Fitting a nanobody to a fibronectin type III domain

How does a binder cover a surface where oily and charged side chains sit side by side? Burying hydrocarbon is usually favorable, while a polar group stripped of water needs a new partner. That is the problem posed by a patch of strands and loops on a fibronectin type III domain-containing protein from Nitrosopumilus.

The target sequence: MLFTLVVILNFDDVHAQPLQEVNADVIEFDGTFATVKISWNDNGASYYKVGCVSCMPNLSDTTTENLMVLANVASFADGNALLYVIAYDDADEIISAKQVMVKLK

The starting nanobody: QWQLVESGGGLVQAGGSLRLSCTASGFTSSFWLMGWYRQTAGNEREWVAFIDRDGETQYADSVKGRFTISRDNAKNTVYLQMNSLKPEDTAVYYCAAFDLRRTSFSWGQGTPVTVSS

Predicted complex (target, then binder):
Amino acid sequence: MLFTLVVILNFDDVHAQPLQEVNADVIEFDGTFATVKISWNDNGASYYKVGCVSCMPNLSDTTTENLMVLANVASFADGNALLYVIAYDDADEIISAKQVMVKLK
Amino acid sequence: QWQLVESGGGLVQAGGSLRLSCTASGFTSSFWLMGWYRQTAGNEREWVAFIDRDGETQYADSVKGRFTISRDNAKNTVYLQMNSLKPEDTAVYYCAAFDLRRTSFSWGQGTPVTVSS
């Protein structure tokens, strides 16, 4: 008689969903730099990185929440700022990313 | 190390069209955002368009409605279809890719576009 043990368990079926509902609200703008609140859906990730594509140099920070207030946001020359959210799993692998554009001026 | 290689630049009359291509070679799994900037002599690089891995696009106000960005993820290639070209579109066009792991850009060498009146 041969043994056969088949253990098929999907106990933690919490899969990261795509980032959706990424919103950016300008809280403050001094003519050059803005403070922006970025918020998104809870997508089941372990943590997030939020940053600014239009900023030079790098401007980013991390959170375990589904929102962040990011200071010193700058725009492209046409006044549009481009921000991003990156979702990570517990192995530091990128699950999803999304950008959002907001007009500063 | 990987590289971005642009092609498709050239000389075109106003009202004409050009299609730019940019292919990433090497390790590309972390590329999420790809797109285009342009630069005229004596000026800073100007953002033109971005597209993410899901196909969502953003455009600078000056090109919206005339330019279309598209992407082939299997080929790691981004395209810029430029229609209704104007002399002010004359620039060196740079492919850009945003590396999510480094949170920084990689740049191509540029392809010149000249739109004559």

All structures and binding effects here are computed estimates that only experiments could confirm. Numbering is sequential along each chain and follows no antibody scheme. Edits are always made to the working design, the best nanobody so far.

Q: Binder Phe50 in CDR2 touches target Val53 and Leu82, and Leu100 in CDR3 touches target Ile86, Ile94 and Ala97. What is the net effect of F50Y+L100I?

A: A large predicted loss, so both edits are dropped. Tyr50 leaves target Val53 for Gln99 and Met101, Ile100 loses target Ala97, and binder Trp32 loses much of its contact. The added hydroxyl may suit this oily patch poorly, though either edit could be responsible.

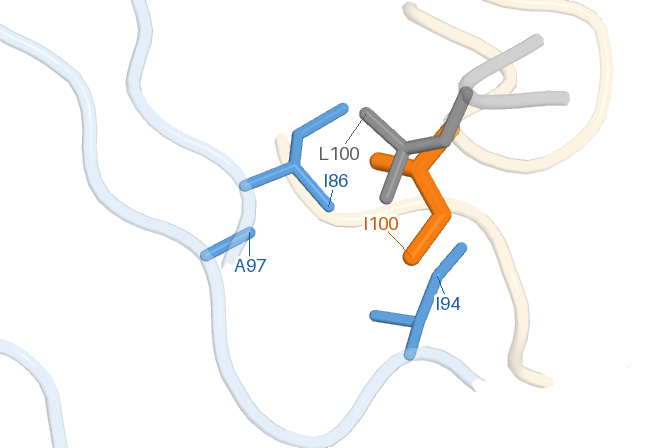
L100I is shown with the old side chain in gray, the new in orange, and target Ile86, Ile94 and Ala97 in blue. Each close-up shows one of several predicted models, with close polar atoms joined by dashes; a bond that most other predictions lack is treated as absent in the text.

Q: In CDR3, Arg101 forms a salt bridge with target Glu93, and Thr103 rests against target Lys49. If the budget covers only improvements, does R101Y+T103S qualify?

A: It doesn't; predicted binding goes down. Ser103 still reaches target Lys49, but Tyr101 finds no lasting partner, and binder Leu33 and Phe50 slip off target Val53. The lost charge pair and looser packing may both contribute.

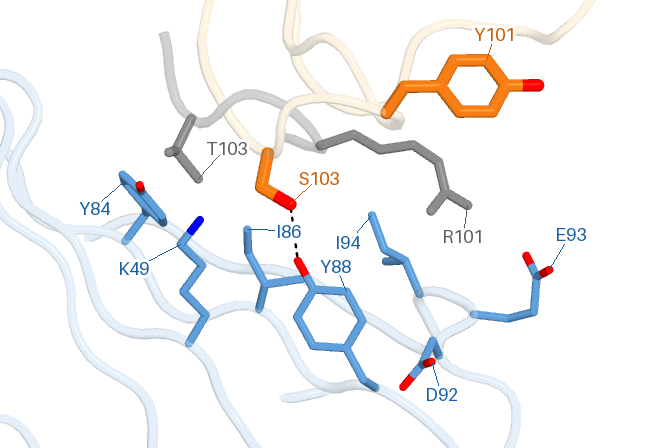
R101Y+T103S is shown near target Lys49, Glu93 and Ile94.

Q: Gln58 in CDR2 lies across target Leu82, Gln99 and Met101, while binder Thr103 meets target Lys49. Which binds more strongly, Q58Y+T103E or the working design?

A: The variant is predicted to be stronger and becomes the working design. Tyr58 covers the same residues with a broad ring, plausibly a better match for leucine and methionine. Glu103 forms a salt bridge with target Lys49, hydrogen bonds to target Ser60 and Tyr84, and a backbone hydrogen bond with target Asn58. This design alone cannot divide the credit.

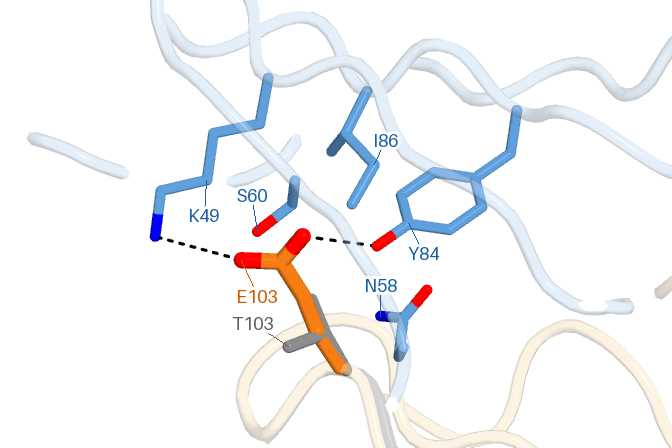
T103E is shown with target Lys49, Asn58, Ser60 and Tyr84.

Q: Binder Glu103 now holds that polar network, and Phe50 still meets target Val53 and Leu82. What does F50Y+E103H do to binding?

A: It brings a large predicted loss and is discarded. His103 keeps similar neighbors without the salt bridge, Tyr50 again leaves target Val53, and the nanobody shifts. Both designs containing Tyr50 fare badly, which casts suspicion on it without isolating it.

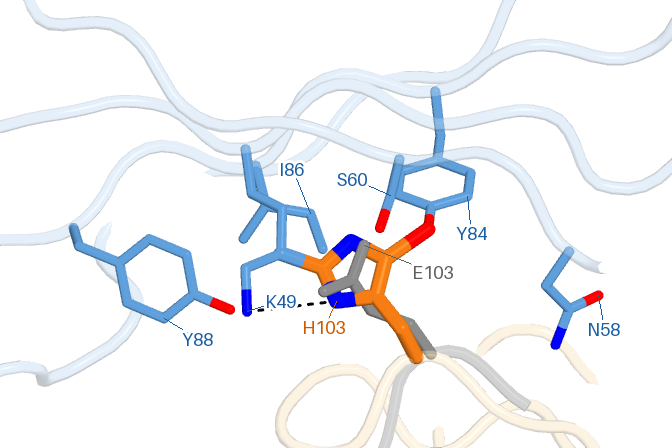
E103H is shown with target Lys49, Ser60 and Tyr84.

Q: Trp32 in CDR1 touches target Ala97 and hydrogen bonds to target Gln99, which Asp52 in CDR2 only grazes. Does W32Y+D52S qualify as an improvement?

A: It qualifies; predicted binding goes up, and both edits are kept. Tyr32 has no stable contact and Ser52 remains marginal, but binder Phe31 now settles against target Ile94, Ser96 and Ala97. Removing the bulky tryptophan may let CDR1 sit differently, although CDR3 loses some contacts and the gain is not clearly explained.

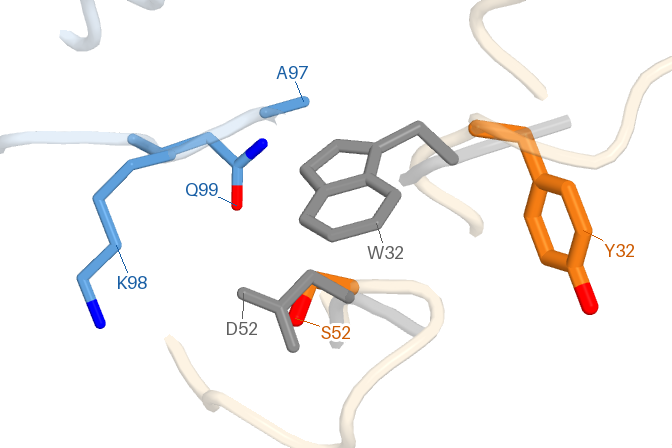
W32Y+D52S is shown beside target Ala97, Lys98 and Gln99.

Q: Arg53 in CDR2 has no consistent partner on the target. How does R53F rank against the working design?

A: The variant is stronger in the prediction and is carried forward. Phe53 lies against target Ala97, and the nanobody repositions. Binder Ser52 gains a hydrogen bond to target Gln99, and binder Asp54 a salt bridge with target Lys98. A ring probably suits alanine's methyl group better than a flexible, charged chain does.

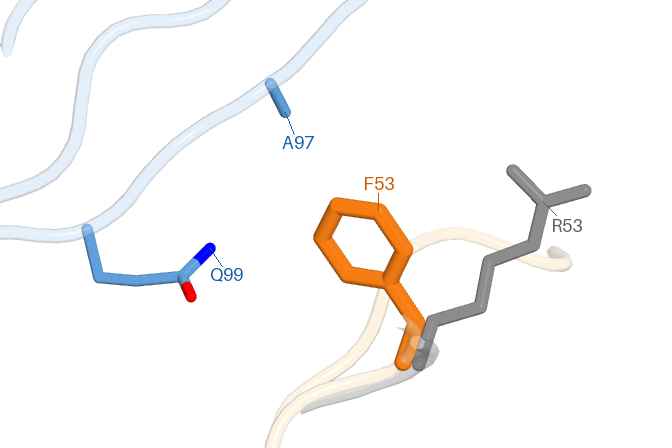
R53F is shown with target Ala97 and Gln99.

Q: Binder Asp54 now pairs with target Lys98. What is the net effect of D54M?

A: Essentially none is predicted, so Asp54 stays. Met54 makes no lasting contact, and binder Ser52 loses its hydrogen bond, while a shift brings binder Glu56 against target Lys98. The salt bridge may be worth little, as often happens when water competes for the charges.

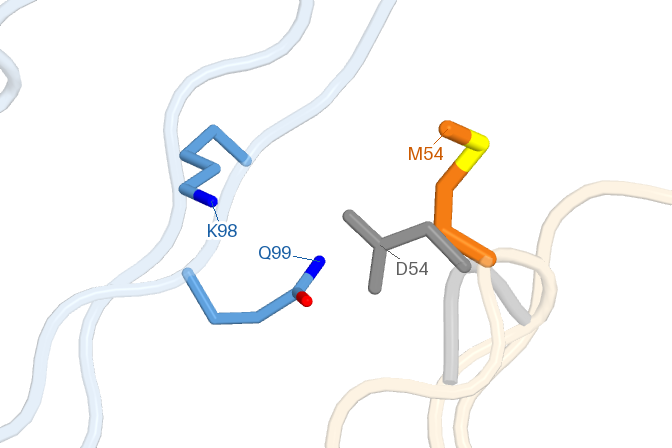
D54M is shown with target Lys98 and Gln99.

Q: Binder Tyr58 covers target Leu82, Gln99 and Met101, and Glu103 pairs with target Lys49. Does Y58H+E103Q earn a place among the improvements?

A: It doesn't; computed binding falls. His58 loses target Gln99, while Gln103 keeps hydrogen bonds to target Ser60 and Tyr84 without the salt bridge. The smaller, more polar ring may cover its patch less well, though the effects are not separated.

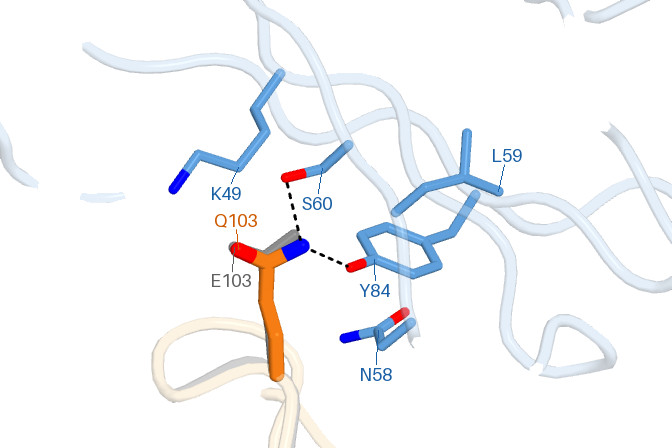
E103Q is shown with target Lys49, Asn58, Ser60 and Tyr84.

Q: Phe98 in CDR3 contacts target Val53 and Tyr84. Which binds more strongly, F98L or the working design?

A: Neither; the predictions look about equal, and Phe98 stays. Leu98 keeps target Val53 but loses Tyr84, while binder Phe105 picks up target Met56. A smaller hydrophobic side chain seems sufficient here.

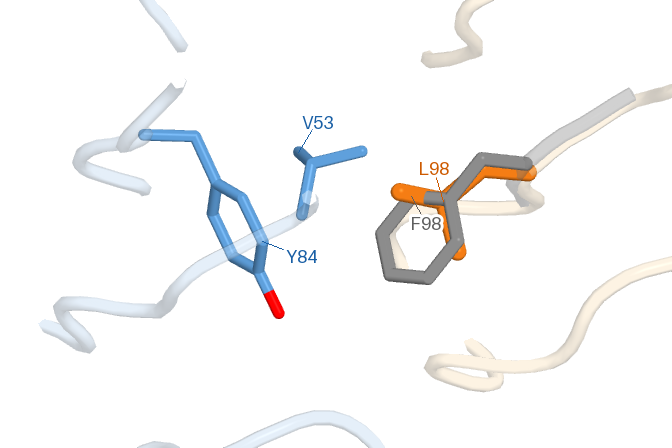
F98L is shown with target Val53 and Tyr84.

Q: Phe31 in CDR1 leans on target Ile94 and Ala97, and binder Asp54 pairs with target Lys98. What is the net effect of F31M+D54E?

A: A predicted loss, so neither is kept. Met31 holds only target Ile94, Glu54 has no steady partner, and binder Ser52 and Phe53 lose their holds on target Gln99 and Ala97. Since replacing Asp54 alone with methionine is tolerated, losing the ring is the likelier cause.

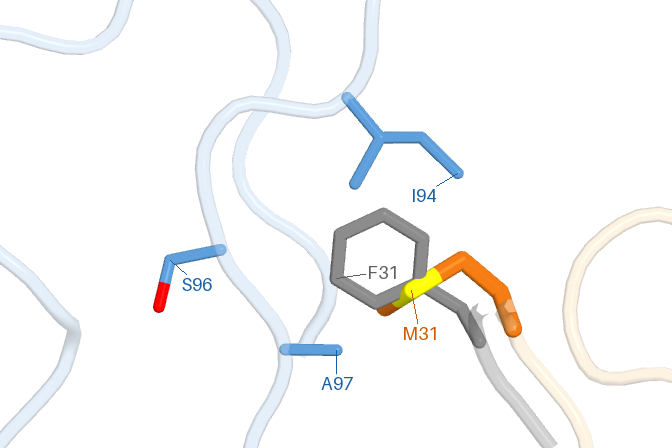
F31M is shown with target Ile94, Ser96 and Ala97.

Q: Binder Glu103 makes polar bonds with target Lys49, Ser60 and Tyr84. With money only for improvements, does E103A qualify?

A: It doesn't; predicted binding is roughly flat. Ala103 merely brushes target Asn58 and Tyr84, while binder Tyr58 gains a hydrogen bond to target Gln99. Glutamate's bonds may only just repay the cost of shedding water. This hints that Tyr58 drives the earlier Q58Y+T103E gain, though the surrounding design has since changed.

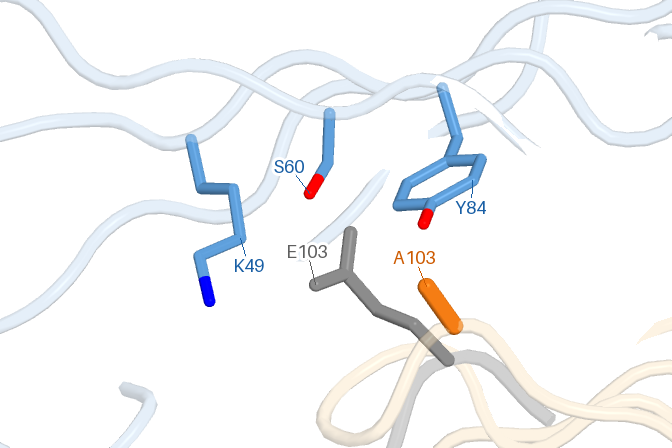
E103A is shown with target Lys49, Ser60 and Tyr84.

Q: Binder Phe50 now sits among target Val53, Phe76 and Leu82, and Phe105 in CDR3 also meets that valine. How does F50T+F105I rank against the working design?

A: The working design is predicted to bind more strongly and stays. Thr50 reaches only target Leu82, Ile105 loses steady contact, and binder Glu103 leaves target Tyr84. The shorter side chains probably leave the hydrophobic patch poorly covered.

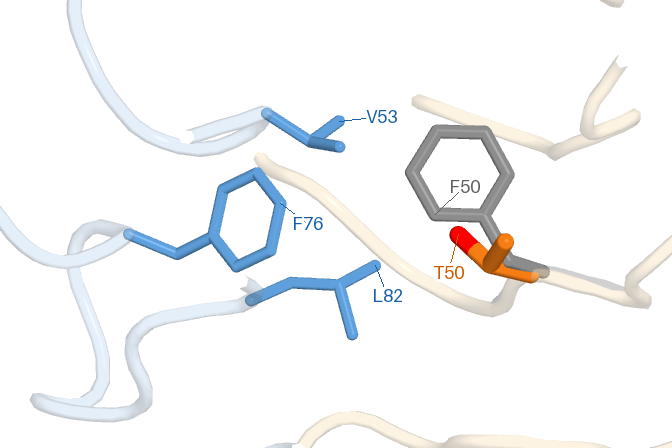
F50T is shown with target Val53, Phe76 and Leu82.

Q: Binder Phe53 touches target Ala97, and Glu103 engages target Lys49, Ser60 and Tyr84. What does F53W+E103L do overall?

A: Predicted binding hardly changes, and the edits are set aside. In a shifted pose, Trp53 adds target Val14, Ala16 and Pro18, while Leu103 keeps only target Tyr84. Reaching more surface need not help, although opposing effects could be cancelling.

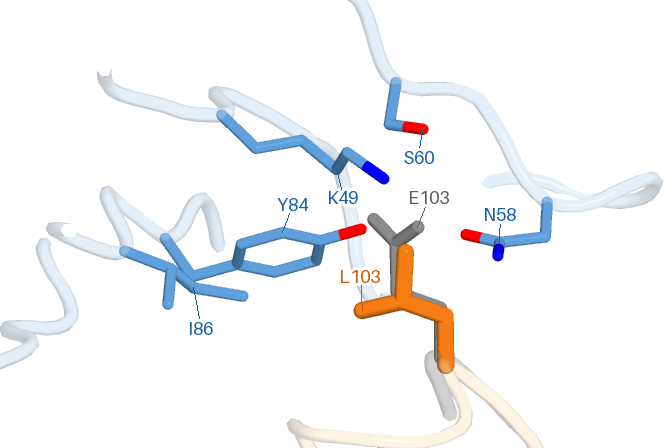
E103L is shown near target Lys49, Ser60 and Tyr84, with the old binder laid onto the new pose.

Q: Leu33 in CDR1 contacts target Val53 and Gln99, and binder Asp54 pairs with target Lys98. Does L33W+D54I count as an improvement?

A: It doesn't; predicted binding drops sharply. Trp33 adds target Tyr84, but Ile54 finds no stable partner, the nanobody moves, and binder Tyr58 loses target Leu82. Given that position 54 tolerates methionine, the bulky tryptophan may be wedging the surfaces out of alignment.

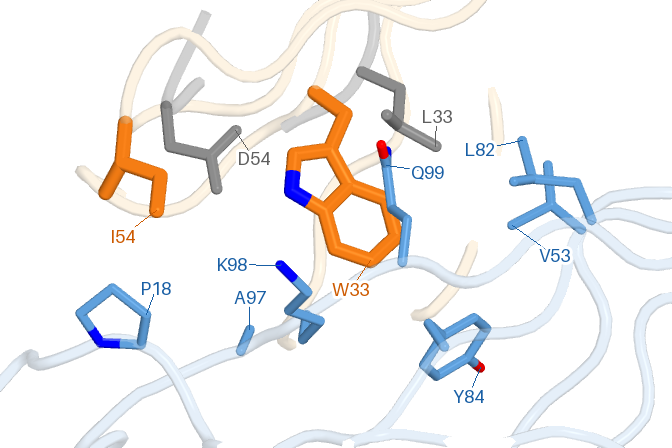
L33W+D54I is shown with target Val53, Tyr84, Lys98 and Gln99.

Q: Binder Phe50 covers target Val53, Phe76 and Leu82, and Ser52 hydrogen bonds to target Gln99. Which is stronger, F50N+S52F or the working design?

A: The working design, by a wide predicted margin, so it stays. Phe52 lies along target Ala97, Lys98 and Gln99, but Asn50 only skims target Leu82 and Gln99. Binder Leu33 and Tyr58 also lose hydrophobic contacts. A small amide is probably a poor substitute for the ring, and bulk at position 52 may add to the harm.

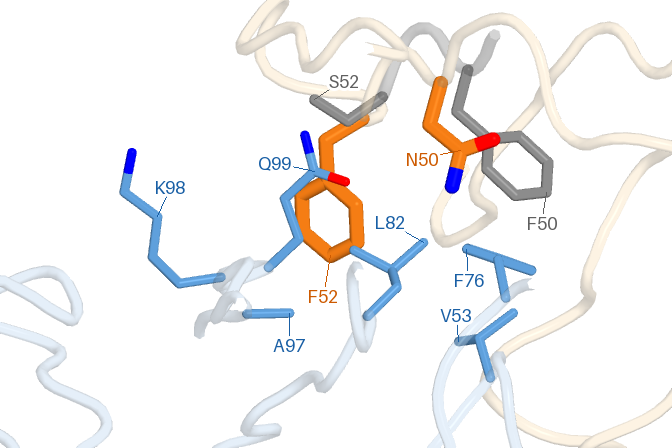
F50N+S52F is shown with target Val53, Phe76, Leu82 and Gln99.

Q: Binder Phe53 rests on target Ala97, and Tyr58 spans target Leu82, Gln99 and Met101. What is the net effect of F53V+Y58H?

A: A predicted loss, so both are dropped. The new valine makes no lasting contact, His58 loses target Met101, and binder Ser52 loses its hydrogen bond. Both replacements may be too small to cover the same surface.

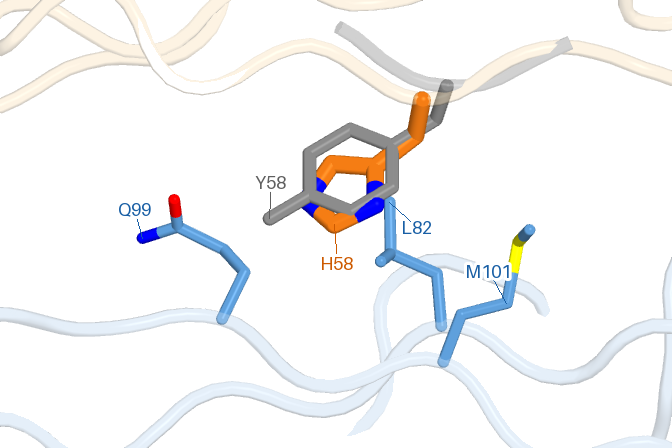
Y58H is shown with target Leu82, Gln99 and Met101.

The best design overall carries W32Y+D52S+R53F+Q58Y+T103E. It is predicted to bind far better than the start, with a confidently modelled interface.

Its sequence: QWQLVESGGGLVQAGGSLRLSCTASGFTSSFYLMGWYRQTAGNEREWVAFISFDGETYYADSVKGRFTISRDNAKNTVYLQMNSLKPEDTAVYYCAAFDLRRESFSWGQGTPVTVSS

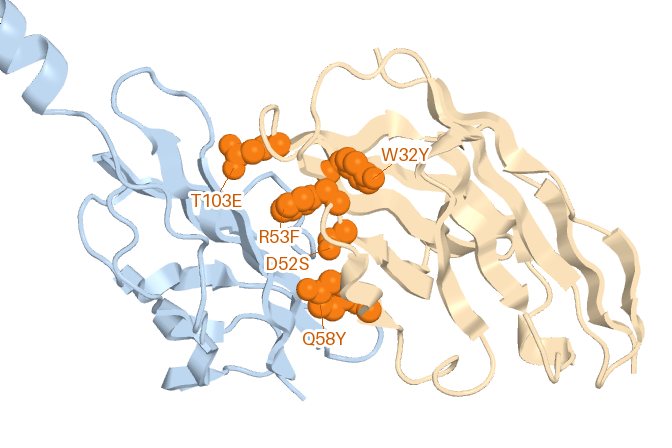
The final complex is shown with the target in pale blue, the binder in pale orange, and side chains that differ from the start as orange spheres.

So what does this target want? The predictions favor well-fitted aromatic rings over its hydrophobic patches: binder Phe50 on target Val53, Phe76 and Leu82, binder Tyr58 across target Leu82, Gln99 and Met101, and binder Phe31 and Phe53 around target Ala97. Of these, only Phe53 has its benefit isolated by a single edit. The favored design also keeps a moderate-sized Leu33 and a small Ser52. Its framework Trp47 covers target Phe76 and Met101, and its Asp61 pairs with target Lys103, though neither is tested.

The predictions are more relaxed about binder position 98, which accepts leucine, and about the salt bridges from positions 54 and 103, each of which can go at little cost. They disfavor designs with polar groups at binder position 50, histidine at 58, tryptophan at 33, or the rings removed from 31 or 53, although these warnings rest mostly on paired edits.